# Tuning an antibody Fv against a plant CDGSH zinc finger protein

The target was an iron-binding zinc finger CDGSH type domain-containing protein from green plants: PRHPRLPPTDQPTHPSPGRVRARRGLVAVRAEAGVGGINPSIRKEEEKVVDTVLAGELSKPLTPYCRCWRSGTFPLCDGSHLKHNKATGDNVGPLLVKK

The starting binder was an antibody Fv: VH: QVQLVQSGAEVKKPGASVKVSCKAFGYTITYDLMHWVRQAPGQGLEWVGWIFPDDGTTNYAQKFQGRVTMTRDTSISTAYMELSRLRSDDTAVYYCARQNVLIVDKDPLDYWGQGTMVTVSS VL: DIQMTQSPSSVSASVGDRVTIACRASQSVTNDLNWYQQRPGKAPQLLIYAADILESGVPSRFSGSGSGTDFTLTINSLQPEDFATYYCQQSYMYKWTFGGGTKLEIK

Predicted starting complex, target first:
């Protein structure tokens, strides 16, 4: 669905809720945070979470892969998207890979 | 809530065909496998095959290859199994049953239809 | 195809007894082994999946165990409603197979 809107800040504008100055330099834009991210907890010690799957080695005719970033069996889907959708009103489902 | 309702009993002569329907309520059949399982009187369960309603892909037990056709109409949430060239030993209750494929390792048949008795007799 | 062999084919038991039913696969099915209960005149119902996980609503007197080729369904303290036929079924291979069933009768 389309993004409806961000809450405005009453500060002069704009910038950003989030915009900052001075800092140009070393201020790591902690970016982070505000973004919250799609991935709240999975393998956060890794620089980047990447998984490789060999489709020819899959054992089942259909294999569900997680797209909600909440699965306890990541990258495989464990149904956590159902709890996530109920809590947030979202409509996420897995990626089904056919053998 | 989830319910599979099958068409009524059929009596057929040898050589004829039968088509059994299975209508789903309480969920959308598109992304779950629909299996068909039969049970001759006094006998155990025998897997016939499955269909994936999204694209119509099927997989049949070797014993039925060439005689069974599984189809679906997702617009009315209904799956079908047709068995041709019927013999007396095809007399059985035919069940449809759902397999949820959206959760890894939870792949059993969790909801079953009530069964359709097909009797083949001269 | 993977053959599933159940034993015994029938068993007589009394309310309160402990009953064990075996299921053997002709080759490993890992933990992709399910158990169903079928009462006379009714469709089967899922009892246990993934060898040892009880389906929601199944009483704790039922338990499953095993992996690979040898699996067991155990019913502790049999109740009158447990007299039924039990089927194992492998979901490991593309083409599924059921065991021959074990009929549990009241003694």
């Amino acid at each position: 669905p389309r993004h409806p809107r961000l809450p405005p800040t009453d500060q002069p504008t704009h910038p950003s809720p989030g915009r900052v100055r001075a800092r140009r330099g070393l201020v790591a834009v902690r970016a982070e945070a505000g973004v919250g991210g799609i991935n709240p907890s999975i393998r956060k010690e890794e620089e980047k979470v990447v998984d490789t799957v060999l489709a020819g080695e899959l054992s089942k005719p259909l294999t569900p892969y997680c797209r909600c970033w909440r699965s306890g069996t990541f990258p495989l889907c464990d149904g956590s998207h159902l709890k996530h959708n109920k809590a947030t009103g979202d409509n996420v489902g897995p990626l089904l890979v056919k053998k | 809530q989830v319910q599979l309702v099958q068409s009524g009993a059929e009596v057929k002569k040898p050589g004829a065909s039968v088509k059994v329907s299975c209508k789903a309520f309480g969920y959308t059949i598109t992304y779950d496998l629909m299996h068909w399982v039969r049970q001759a009187p006094g006998q155990g369960l025998e897997w016939v095959g499955w269909i994936f309603p999204d694209d119509g892909t099927t997989n049949y037990a070797q014993k039925f290859q060439g005689r069974v056709t599984m189809t679906r109409d997702t617009s009315i949430s209904t799956a079908y199994m047709e068995l041709s060239r019927l013999r007396s030993d095809d007399t059985a209750v035919y069940y449809c049953a759902r397999q949820n494929v959206l959760i890894v390792d939870k792949d059993p048949l969790d909801y079953w239809g009530q069964g359709t008795m097909v009797t083949v007799s001269s | 195809d993977i053959q599933m062999t159940q034993s015994p084919s029938s068993v007589s038991a009394s309310v309160g007894d402990r009953v064990t039913i075996a299921c053997r696969a002709s080759q490993s099915v890992t933990n992709d082994l399910n158990w169903y209960q079928q009462r006379p005149g009714k469709a089967p119902q899922l009892l246990i999946y993934a060898a040892d996980i009880l389906e929601s609503g199944v009483p704790s007197r039922f338990s499953g165990s095993g992996s690979g080729t040898d699996f067991t369904l155990t019913i502790n303290s049999l109740q009158p409603e447990d007299f039924a036929t039990y089927y194992c079924q492998q979901s490991y291979m593309y083409k599924w197979t059921f065991g021959g069933g074990t009929k549990l009768e009241i003694k």

Residues marked HC or LC belong to the antibody's heavy or light chain, and numbering is sequential along each chain shown. All structures and outcomes here were predicted computationally, and none was checked in the lab.

The site combined hydrophobic residues with two lysines. HC L33, F52 and V101 gathered around target L62, while HC W50 and LC Y94 rested on target P61. In CDR-H3, HC L102 met target P94 and L96, and HC I103 and V104 lay along the target's L76–G79 loop. Salt bridges joined HC D55 to target K98, and both HC D107 and LC D32 to target K60.

## 1. HC F52→L/V104→G

HC F52, in CDR-H2, sat against target L62. HC V104 touched target L76 and C77 and shared a backbone hydrogen bond with the latter.

The design scored below the start, which remained the current lead. Its complex could not be modelled reliably. Both mutations removed hydrophobic surface, and glycine may have loosened CDR-H3, but their effects could not be separated.

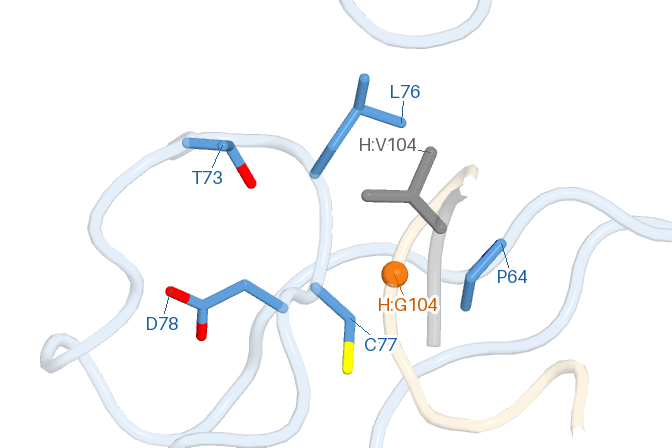
HC V104→G beside target L76, C77 and D78, with the old side chain in gray, the new residue in orange and the target in blue. Throughout, dashed lines are the polar contacts of just the one model drawn; the discussion ignores those that don't recur across predictions.

## 2. HC V101→F/L102→W

These mutations enlarged neighbouring CDR-H3 residues: HC V101, which contacted target L62, and HC L102, which contacted target P94 and L96.

The modelled interaction got much weaker, and the pair was dropped. No trustworthy binding geometry emerged. Possibly one or both aromatic side chains were too bulky for spaces that suited smaller aliphatic ones.

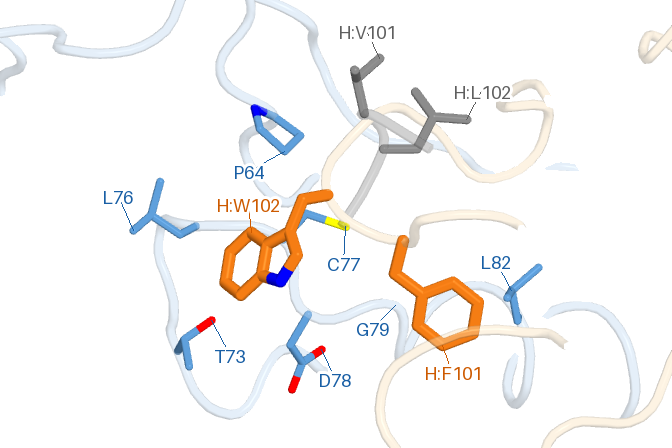
HC V101→F/L102→W, with target P64, T73 and the L76–G79 loop.

## 3. HC T57→D

HC T57, in CDR-H2, only grazed target K98.

Aspartate was predicted to boost binding, and this design became the current lead. HC D57 settled against target K98 and formed a salt bridge with it. Giving the positive lysine a closer, negatively charged partner probably explained the gain.

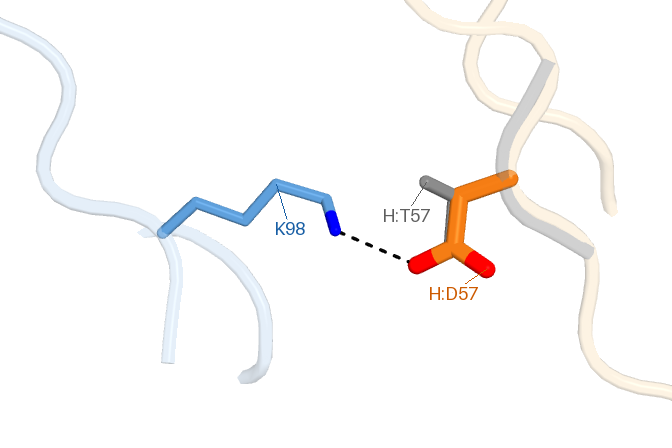
HC T57→D next to target K98.

## 4. HC F52→M

Here a flexible methionine replaced the HC F52 ring that leaned on target L62.

The result fell far below the current lead, with no dependable placement on the target. Since methionine is also hydrophobic, the position seemed to need something more specific, perhaps the flat, rigid shape of phenylalanine.

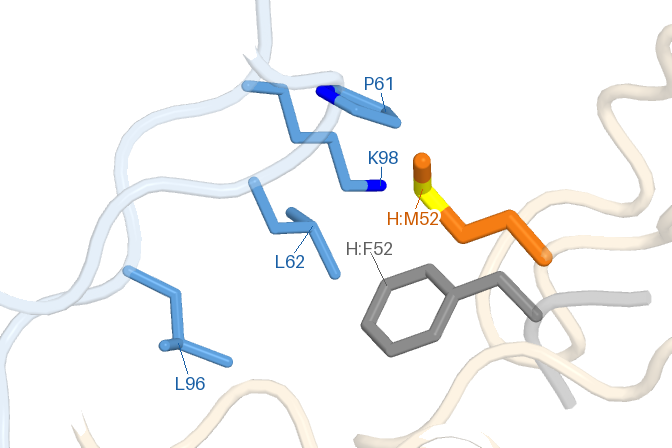
HC F52→M among target P61, L62, L96 and K98.

## 5. HC F52→D/LC D32→Y

HC F52 traded its ring on target L62 for an acid. LC D32, the CDR-L1 salt-bridge partner of target K60, traded its acid for a ring.

Together they were predicted to diminish binding sharply, and neither was kept. The complex was too uncertain to read contacts from. A charge beside hydrophobic target L62 was a plausible cause, although this design alone could not assign blame.

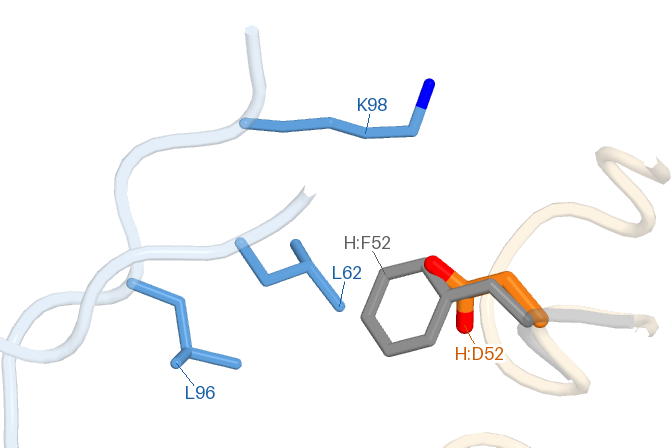
HC F52→D laid onto the earlier design's pose, with target L62, L96 and K98.

## 6. LC Y94→L

In the current lead, LC Y94 of CDR-L3 lay on target P61 and hydrogen-bonded to the backbone of target K99.

With leucine the modelled interaction weakened, so tyrosine stayed. LC L94 still reached target P61, but its side chain could not make the hydrogen bond. Elsewhere, HC V101 lost a contact with target L96. Either loss may have contributed.

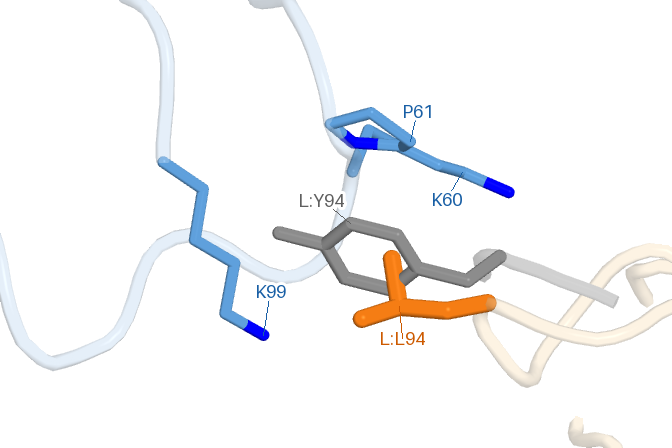
LC Y94→L with target K60, P61 and K99.

## 7. HC D57→W

HC D57 had been resting against target K98 in a salt bridge. This mutation swapped it for a large, neutral ring system.

Tryptophan scored above aspartate and was carried forward in a new lead. HC W57 spread across target P61, L62, K98 and K99. LC M93 also gained a contact with target S59, while HC V101 lost its contact with target L96. Lysines have long hydrocarbon stems, and covering these along with the proline and leucine was apparently worth more than the salt bridge.

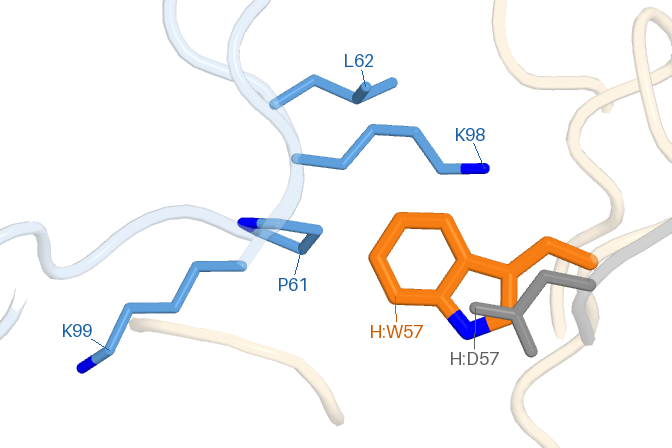
HC D57→W with target P61, L62, K98 and K99.

## 8. LC D32→A/S91→R

Both original residues engaged target K60, LC D32 through its salt bridge and LC S91, in CDR-L3, through a backbone hydrogen bond.

Predicted binding hardly moved, and the current lead stood. LC A32 made no lasting contact, and LC R91 put a positive charge near target K60. However, HC D105 picked up a salt bridge to that lysine, which may have compensated.

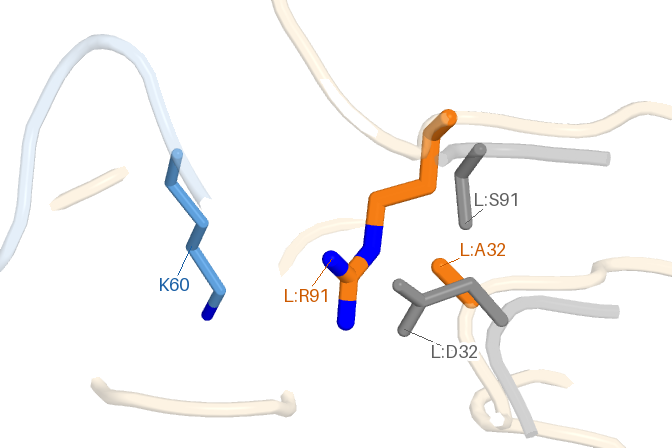
LC D32→A/S91→R around target K60.

## 9. LC D32→Y

The tyrosine mutation from design 5 now appeared alone, again replacing an acid paired with target K60.

It scored about level with the current lead and was not adopted. LC Y32 merely brushed the lysine, so this salt bridge looked dispensable. That also pointed to HC F52→D as the likelier problem in design 5, though the lead had changed in between.

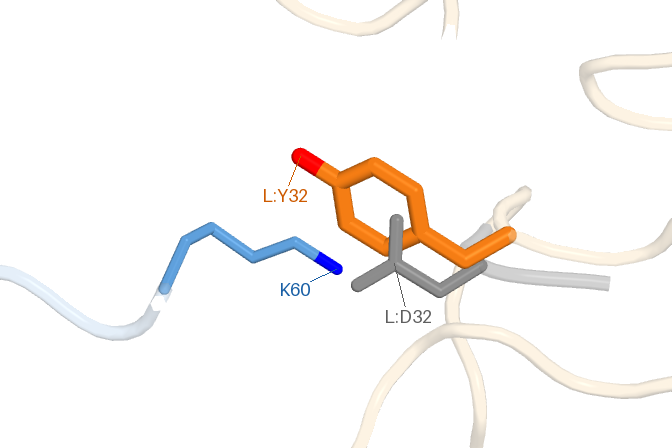
LC D32→Y beside target K60.

## 10. HC D107→N

HC D107, in CDR-H3, supplied the other salt bridge to target K60. Asparagine has a similar shape without the charge.

The modelled interaction was essentially unchanged, leaving the current lead in place. HC N107 had no persistent contact with the target. The lysine may have been adequately served by its light-chain partners.

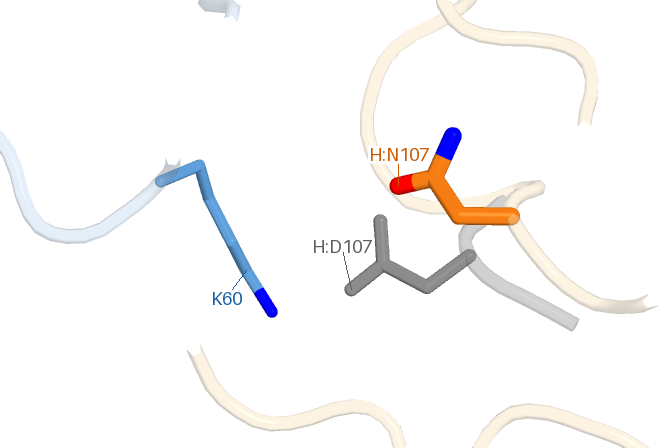
HC D107→N beside target K60.

## 11. LC D32→E

This mutation kept the negative charge that LC D32 offered target K60 but lengthened the side chain by one carbon.

Glutamate was predicted to diminish binding and was set aside. The salt bridge survived, and LC Y94 gained a contact with target K60. Yet LC Y94 lost its hydrogen bond to target K99, and LC M93 came away from target S59. Accommodating the longer acid may have shifted CDR-L3, costing more than removing the charge had.

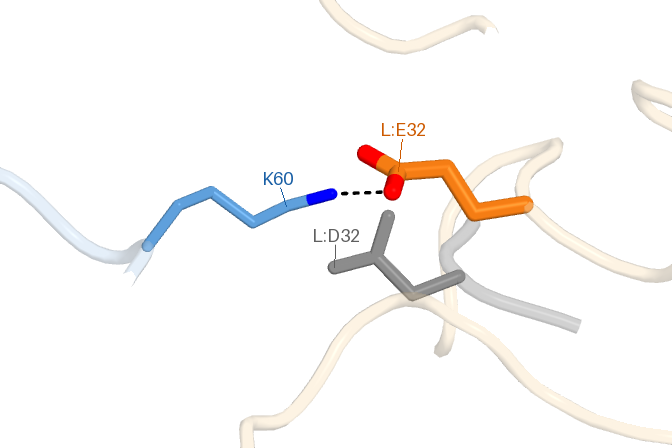
LC D32→E beside target K60.

## 12. HC P108→F/LC M93→G

HC P108, in CDR-H3, had no stable contact with the target, while LC M93, in CDR-L3, lay against target S59.

The modelled interaction got stronger, and both mutations passed into the current lead. HC F108 still did not engage the target, LC G93 skimmed target S59, K60 and P61, and HC D107 now nestled against target K60. These contacts did not clearly explain the gain. One or both loops may have settled more favorably, but neither mutation was tested alone.

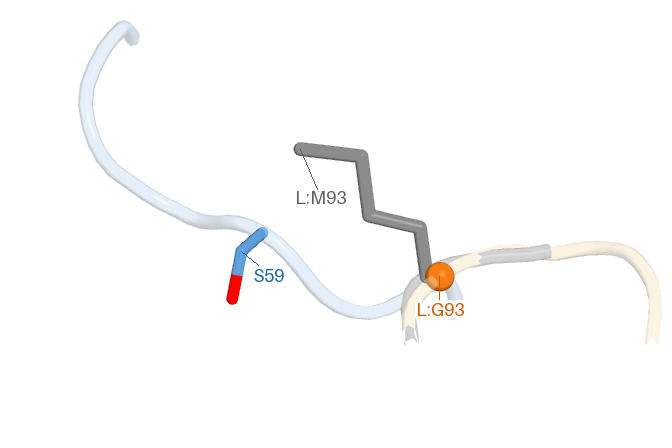
LC M93→G near target S59.

## 13. HC V104→W

HC V104 touched target L76 and held its backbone hydrogen bond to target C77.

Tryptophan scored roughly the same, so valine was retained. HC W104 preserved both interactions, reached target R2, P4, P64 and T73, and hydrogen-bonded to T73. The wider footprint brought no predicted benefit, perhaps because ordering the target's N-terminal stretch carried a cost of its own.

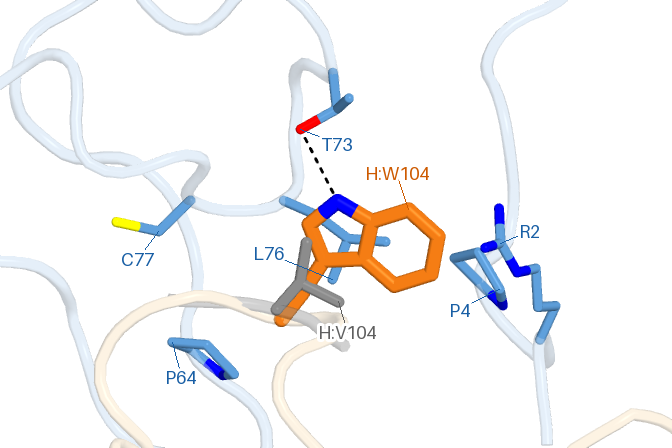
HC V104→W with target R2, P4, P64, T73, L76 and C77.

## 14. HC L102→S/LC G93→W

HC L102 covered target P94 and L96, and LC G93 made only glancing contact with target S59, K60 and P61.

This design scored below the current lead and was discarded. HC S102 kept target P94 but lost L96, and LC W93 found no consistent partner. Target K60 lost its bonds to LC D32 and S91, and HC W57 slipped off target K99. Lost hydrophobic contact, crowding in CDR-L3, or both could have been responsible.

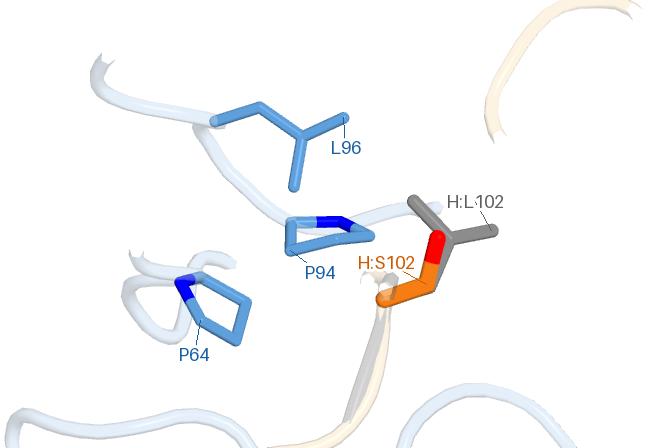
HC L102→S with target P64, P94 and L96.

## 15. LC Y92→G

LC Y92, in CDR-L3, made only slight contact with target K60.

Removing its side chain neither boosted nor diminished predicted binding appreciably, and the current lead was kept. LC G92 lightly touched target S59 and K60. The lysine lost its close packing with HC D107 and its hydrogen bond to LC S91, suggesting that neither was essential.

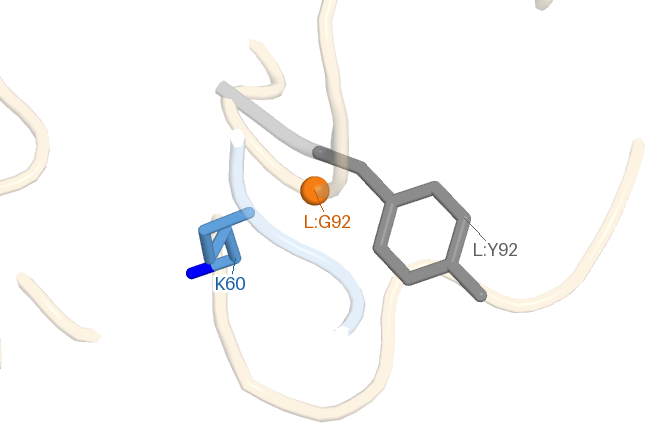
LC Y92→G near target K60.

## 16. LC Y94→D

LC Y94 now rested on target P61 and K99, still hydrogen-bonded to the latter's backbone.

The design came out about even with the current lead and did not replace it. LC D94 made no sustained contact, HC F52 lost a contact with target K98, and HC W57 lost one with target K99. The contacts did not explain why aspartate was tolerated when leucine, in an earlier lead, was not. The tyrosine's hydrogen bond was evidently not always needed.

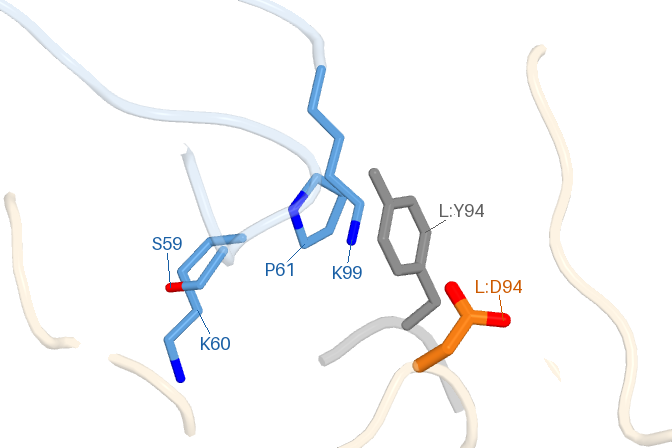
LC Y94→D with target S59, K60, P61 and K99.

## The final design

Design 12 was the best overall, with this sequence: VH: QVQLVQSGAEVKKPGASVKVSCKAFGYTITYDLMHWVRQAPGQGLEWVGWIFPDDGWTNYAQKFQGRVTMTRDTSISTAYMELSRLRSDDTAVYYCARQNVLIVDKDFLDYWGQGTMVTVSS VL: DIQMTQSPSSVSASVGDRVTIACRASQSVTNDLNWYQQRPGKAPQLLIYAADILESGVPSRFSGSGSGTDFTLTINSLQPEDFATYYCQQSYGYKWTFGGGTKLEIK

It carried HC T57→W/HC P108→F/LC M93→G and scored far above the start, with a confidently predicted interface.

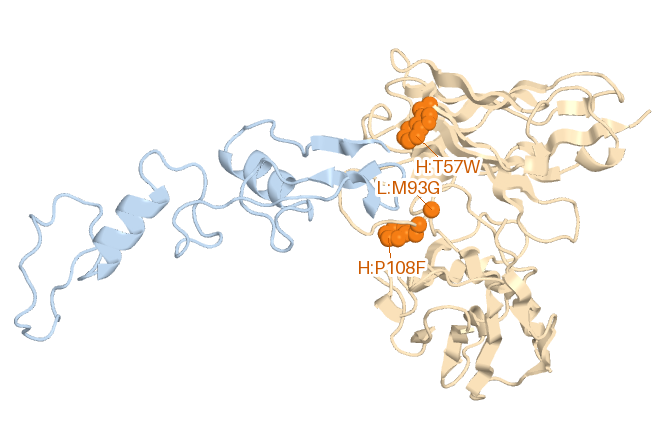
The whole final complex, with the target in pale blue, the binder in pale orange and side chains that differ from the start as orange spheres.

## What this target wants from a binder

The predictions favored a hydrophobic heavy-chain surface over target P61, L62, L96 and K98. The clearest preferences were phenylalanine at HC 52 and tryptophan at HC 57, where broad aromatic coverage outscored a salt bridge. Aliphatic HC V101 and L102 were also favored, although they were only mutated in pairs. At HC 104, valine and tryptophan both supported the backbone bond to target C77. HC L33, W50, D55 and I103 contributed contacts but were never varied.

Around target K60, the predictions allowed either LC D32 or HC D107 to lose its charge. They favored glycine at LC 93 together with phenylalanine at HC 108, and accepted tyrosine or aspartate at LC 94.

The modelled results argued against replacing HC F52, enlarging HC 101 and 102 together, combining HC S102 with LC W93, and using glutamate at LC 32 or leucine at LC 94.